User: The target is mouse Ephrin-A1, Ephrin RBD domain: ADRHIVFWNSSNPKFREEDYTVHVQLNDYLDIICPHYEDDSVADAAMERYTLYMVEHQEYVACQPQSKDQVRWNCNRPSAKHGPEKLSEKFQRFTPFILGKEFKEGHSYYYISKPIYHQESQCLKLKVTVNGKITHNPQAHVNP
The starting minibinder is: QSYYEMIEDYPEVIVNYIRQTQAELESGNLSLDEVEERILDTEILVQQFRNVVELAKEEEEEEQ

Advisor: All structures and outcomes here are computed predictions, not assay measurements.

User: What does N51→L do in the binder's second helix?

Advisor: Predicted affinity increases greatly, and this becomes the parent sequence. N51 rests against target W73; leucine keeps that contact and also reaches target R72. A nonpolar side chain probably suits the tryptophan ring and arginine's carbon stem better than an amide does. Nearby, binder R50 gains contact with target W73, and binder E54 hydrogen-bonds to target N74.

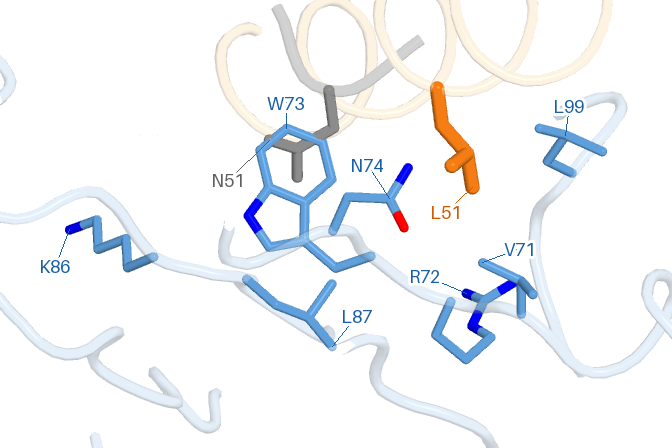
N51→L is shown with the old side chain gray, the new one orange, and target residues including R72 and W73 blue. The close-ups each come from a single predicted structure, whose polar contacts are dashed; the text counts only contacts that most of the models share.

User: What about L45→M on the same helix?

Advisor: Computed binding is about the same, so the parent sequence stays. Leucine lies against target F97, and the longer methionine touches both P96 and F97. Either hydrophobic side chain seems adequate, and the extra reach brings no clear benefit.

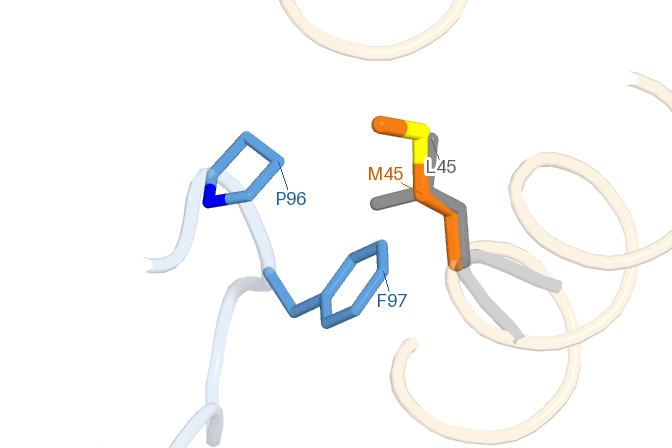
L45→M appears beside target P96 and F97.

User: And D41→E, R50→Q and L51→M together, all in helix 2?

Advisor: Predicted affinity is much lower, and the mutations are dropped. In the parent sequence, D41 hydrogen-bonds to target Y29 and forms a salt bridge with target K90. Binder R50 pairs with target E85, while binder L51 covers target R72 and W73. The mutant cannot be placed reliably on the target, so its contacts are unknown and no single mutation can be blamed.

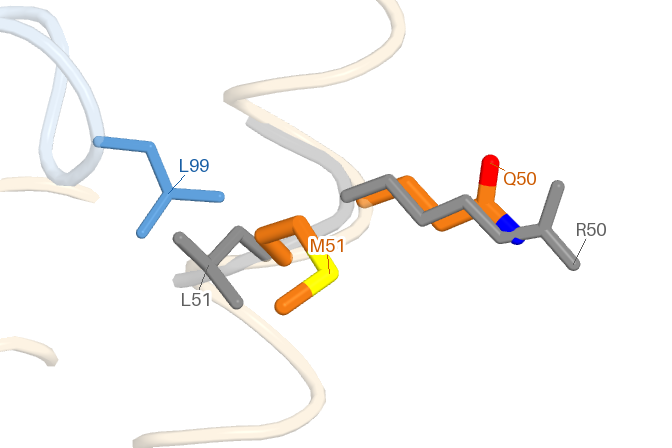
L51→M and R50→Q are drawn with target L99, the old binder overlaid on the new pose.

User: How do E37→L and L40→G fare in helix 2?

Advisor: Computed binding goes down sharply, so the parent sequence stands. Leucine at 37 settles against target Y29, which glutamate only grazes, but glycine gives up L40's contacts with target R3 and Y29. That lost packing and glycine's tendency to loosen helices are plausible causes, though this round does not separate the mutations.

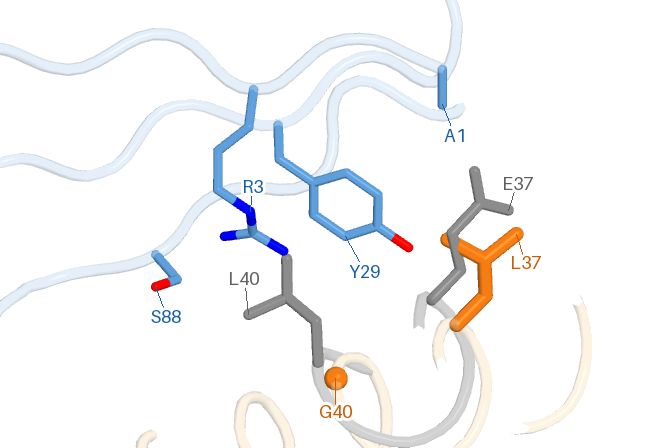
E37→L and L40→G are shown with target A1, R3, Y29 and S88.

User: What happens with D9→M and Y17→F in helix 1, plus I39→P in helix 2?

Advisor: Predicted affinity decreases, and none is kept. Methionine makes fuller contact with target I98 than D9 does, and either ring at 17 meets target F97, so these contacts do not explain the decline. Position 39 has no stable target contact before or after, but proline lacks a backbone amide hydrogen and may disrupt the helix.

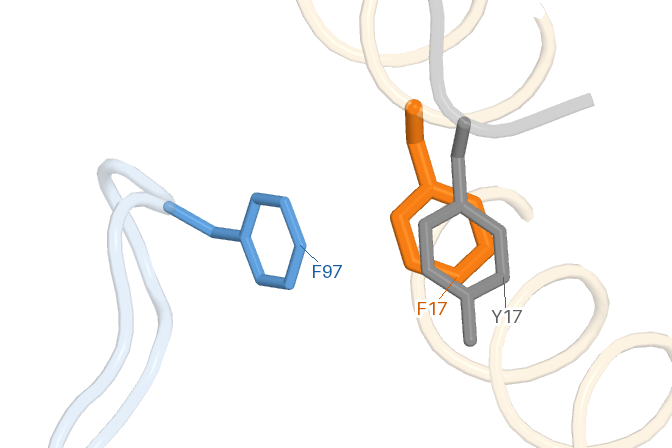
Y17→F is shown next to target F97.

User: What about I7→V and V13→M in helix 1, with I39→A?

Advisor: Computed binding goes up, and all three enter the parent sequence. V13 touches target F97, whereas methionine extends to target I98 as well. Positions 7 and 39 make no lasting target contact in either form. Elsewhere, binder E43 gains a salt bridge with target K86, while binder Q47 loses its hydrogen bond to that residue's backbone. Better coverage of the hydrophobic loop may help, but methionine's share is not isolated.

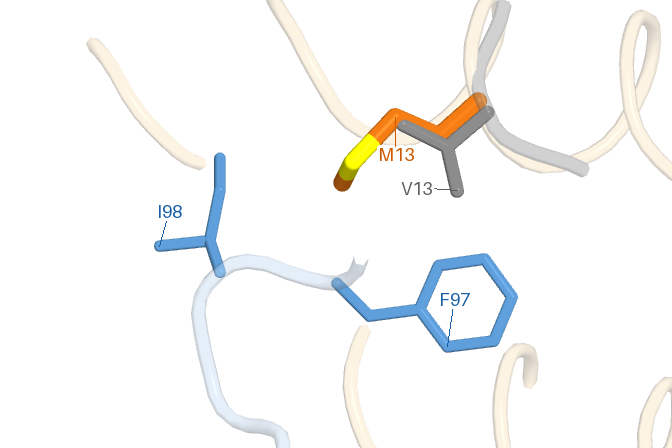
V13→M appears with target F97 and I98.

User: How does S27→A in helix 1 combine with Q48→D in helix 2?

Advisor: Predicted affinity is lower, so both are discarded. Neither residue at 27 engages the target. Aspartate retains Q48's contact with target L99 and adds a salt bridge to target R72, but the bridge from binder E43 to target K86 disappears. A charge beside a hydrophobic leucine may cost more in lost hydration than the new pairing returns.

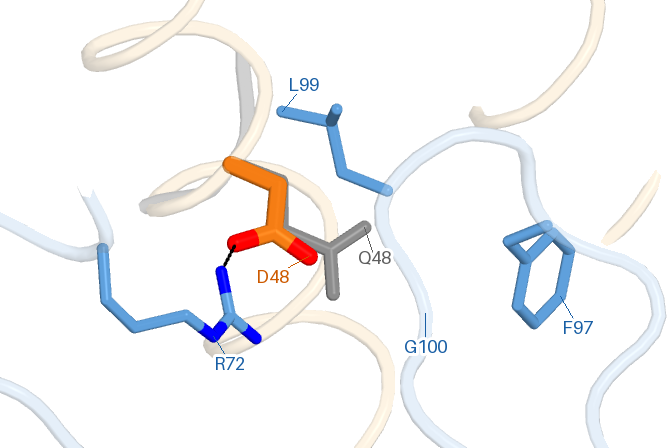
Q48→D is shown among target R72, F97, L99 and G100.

User: And R50→W alone?

Advisor: Computed binding hardly moves, and arginine stays. Binder R50 leans on target W73 and pairs with target E85, but sits near the target's positive R77. Tryptophan keeps the W73 contact while removing both the attraction and the repulsion, which may roughly cancel.

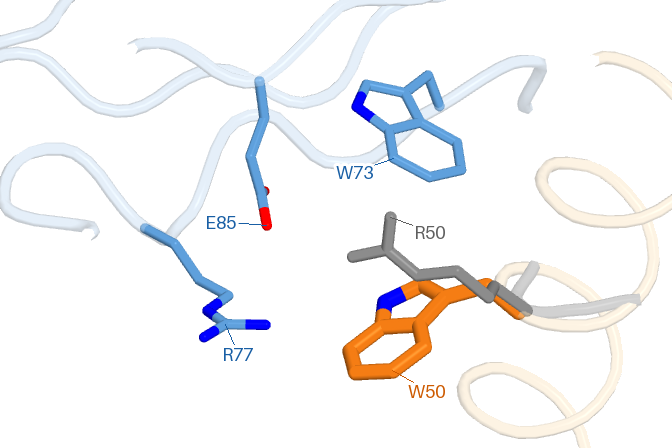
R50→W is drawn with target W73, R77 and E85.

User: What do I14→V and Y17→F do in helix 1?

Advisor: Predicted affinity increases slightly, making this the new parent sequence. Position 14 has no consistent target contact either way, and phenylalanine meets target F97 as tyrosine does. Removing a hydroxyl could suit that nonpolar neighbor, but the contacts do not explain the small gain.

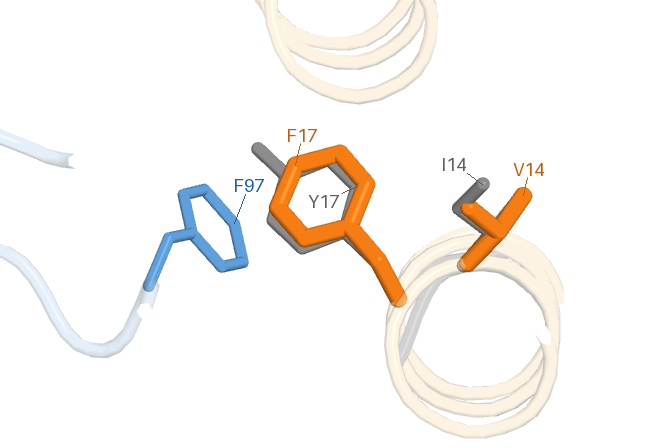
Y17→F and I14→V appear with target F97.

User: What about L32→P and E63→Q, at opposite ends of helix 2?

Advisor: There is little change in computed binding, and neither is carried forward. Neither position holds a target contact before or after. Proline is often tolerated near the start of a helix, which may apply at 32.

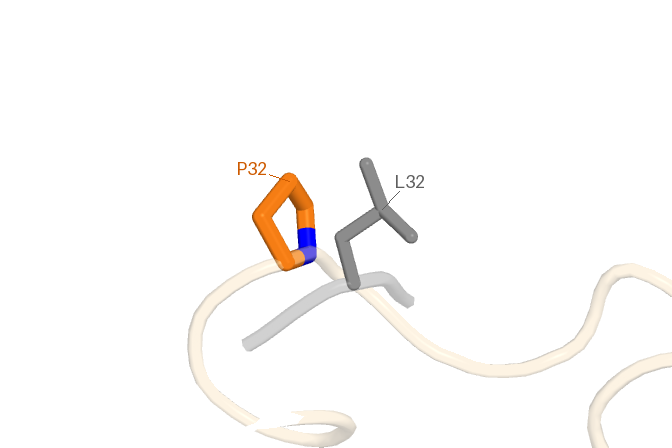
L32→P is shown with no target residue close enough to draw.

User: Does L51→F change anything?

Advisor: Predicted affinity stays about level, so leucine remains. Both side chains lie against target V71, R72 and W73. The ring reaches no new partner, and binder R50 loses its contact with target W73. Leucine appears large enough for this patch.

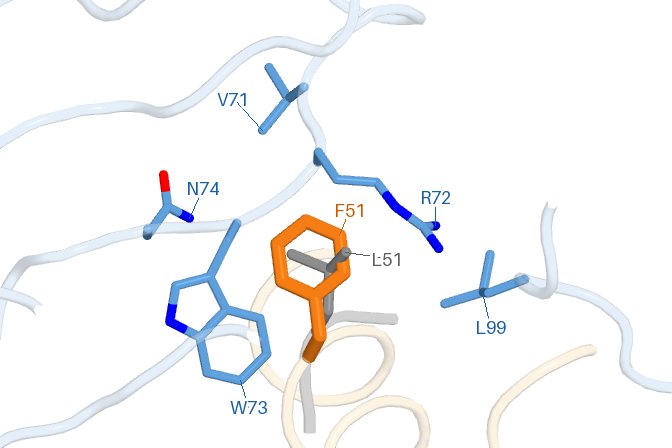
L51→F is shown near target V71, R72 and W73.

User: How about N29→L in the binder's loop, with Q48→F and E63→A?

Advisor: Computed binding is essentially unchanged, and the parent sequence is retained. Positions 29 and 63 stay out of the interface. Phenylalanine keeps Q48's contact with target L99 and adds target R72 and L87. Meanwhile, binder Y10 loses its packing against target L99 and shifts its hydrogen bond to the backbone of target I98, so gains and losses may offset.

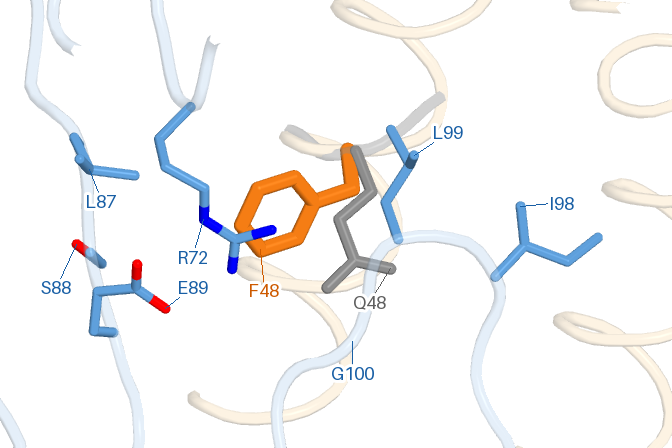
Q48→F appears with target residues including R72, L87 and L99.

User: What comes of M13→F with L40→A?

Advisor: Predicted affinity decreases, and both are set aside. M13 now touches target I98, while phenylalanine spans target P96, F97 and I98. Alanine still meets target Y29 but loses L40's contact with target R3. Together with the glycine round, this suggests that position 40 needs bulk, although neither round changes it alone. Binder Y10 also loses its hold on target L99.

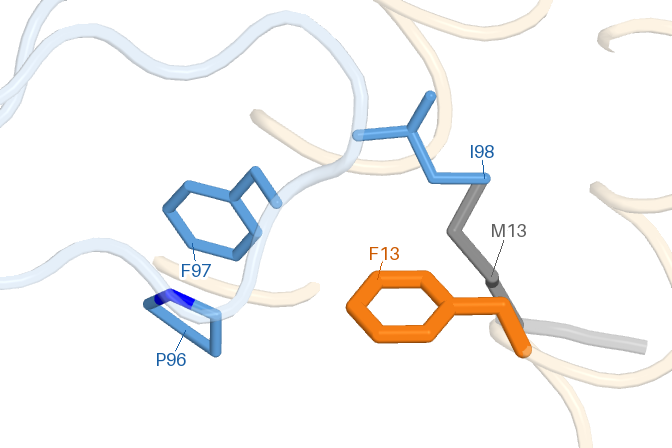
M13→F is drawn beside target P96, F97 and I98.

User: And R50→I with L51→F?

Advisor: Computed binding goes down, leaving the parent sequence in place. Phenylalanine keeps leucine's partners, but isoleucine loses the salt bridge to target E85 and only brushes target W73. Binder E54 also loses its hydrogen bond to target N74. Since L51→F alone is neutral, R50→I or the combination is the likely cause. Position 50 may need at least one of its two favorable contacts.

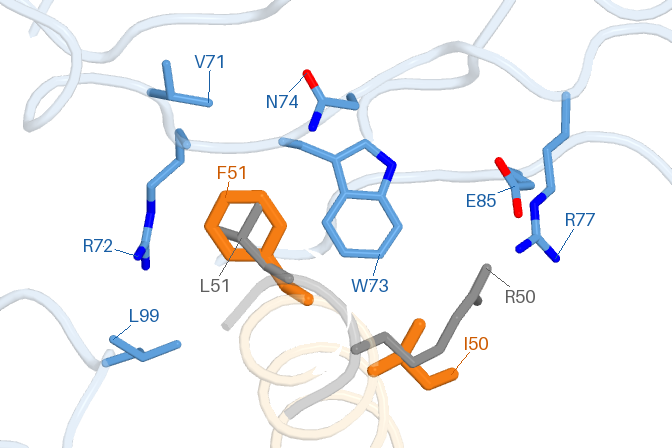
L51→F and R50→I are shown with target residues including W73, N74, R77 and E85.

User: Which design is best overall?

Advisor: The parent sequence from round nine, whose predicted affinity is much higher than the starting design's. It carries I7→V, V13→M, I14→V, Y17→F, I39→A and N51→L, and its interface is modelled with confidence.

Its sequence is: QSYYEMVEDYPEMVVNFIRQTQAELESGNLSLDEVEERALDTEILVQQFRLVVELAKEEEEEEQ

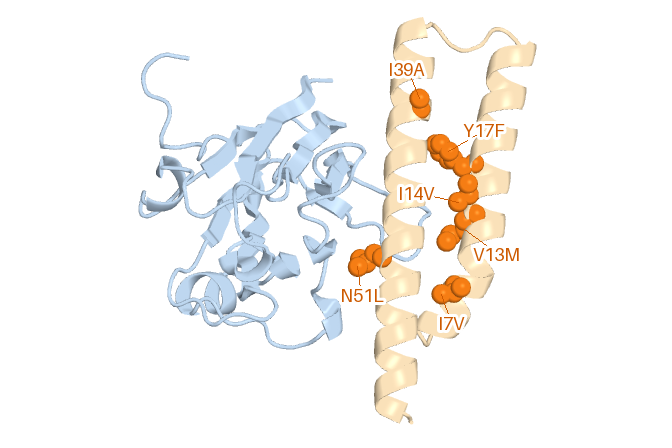
The final complex has the target in pale blue and the binder in pale orange, with side chains that differ from the start as orange spheres.

User: What does this target want from a binder?

Advisor: The predictions favor hydrophobic cover at three sites. The clearest is target V71, R72 and W73, where leucine at binder 51 suffices and phenylalanine adds no benefit. The target loop from F97 to L99 takes nonpolar and aromatic side chains, supplied by binder M6, Y10, M13, F17 and L45. Target Y29 takes the bulky aliphatic binder residues L40 and I44.

Polar contacts surround these sites. Binder D41, E43 and E62 pair with target K90, K86 and K68 respectively, and binder Y3, Q47 and E54 hydrogen-bond to target D69, S88 and N74. Binder position 50 accepts arginine or tryptophan.

The predictions argue against shrinking binder L40, placing proline mid-helix at 39, or using aspartate at 48 or isoleucine at 50, and against making D41→E, R50→Q and L51→M together. Each of these cautions comes from combined mutations, so individual blame remains an inference.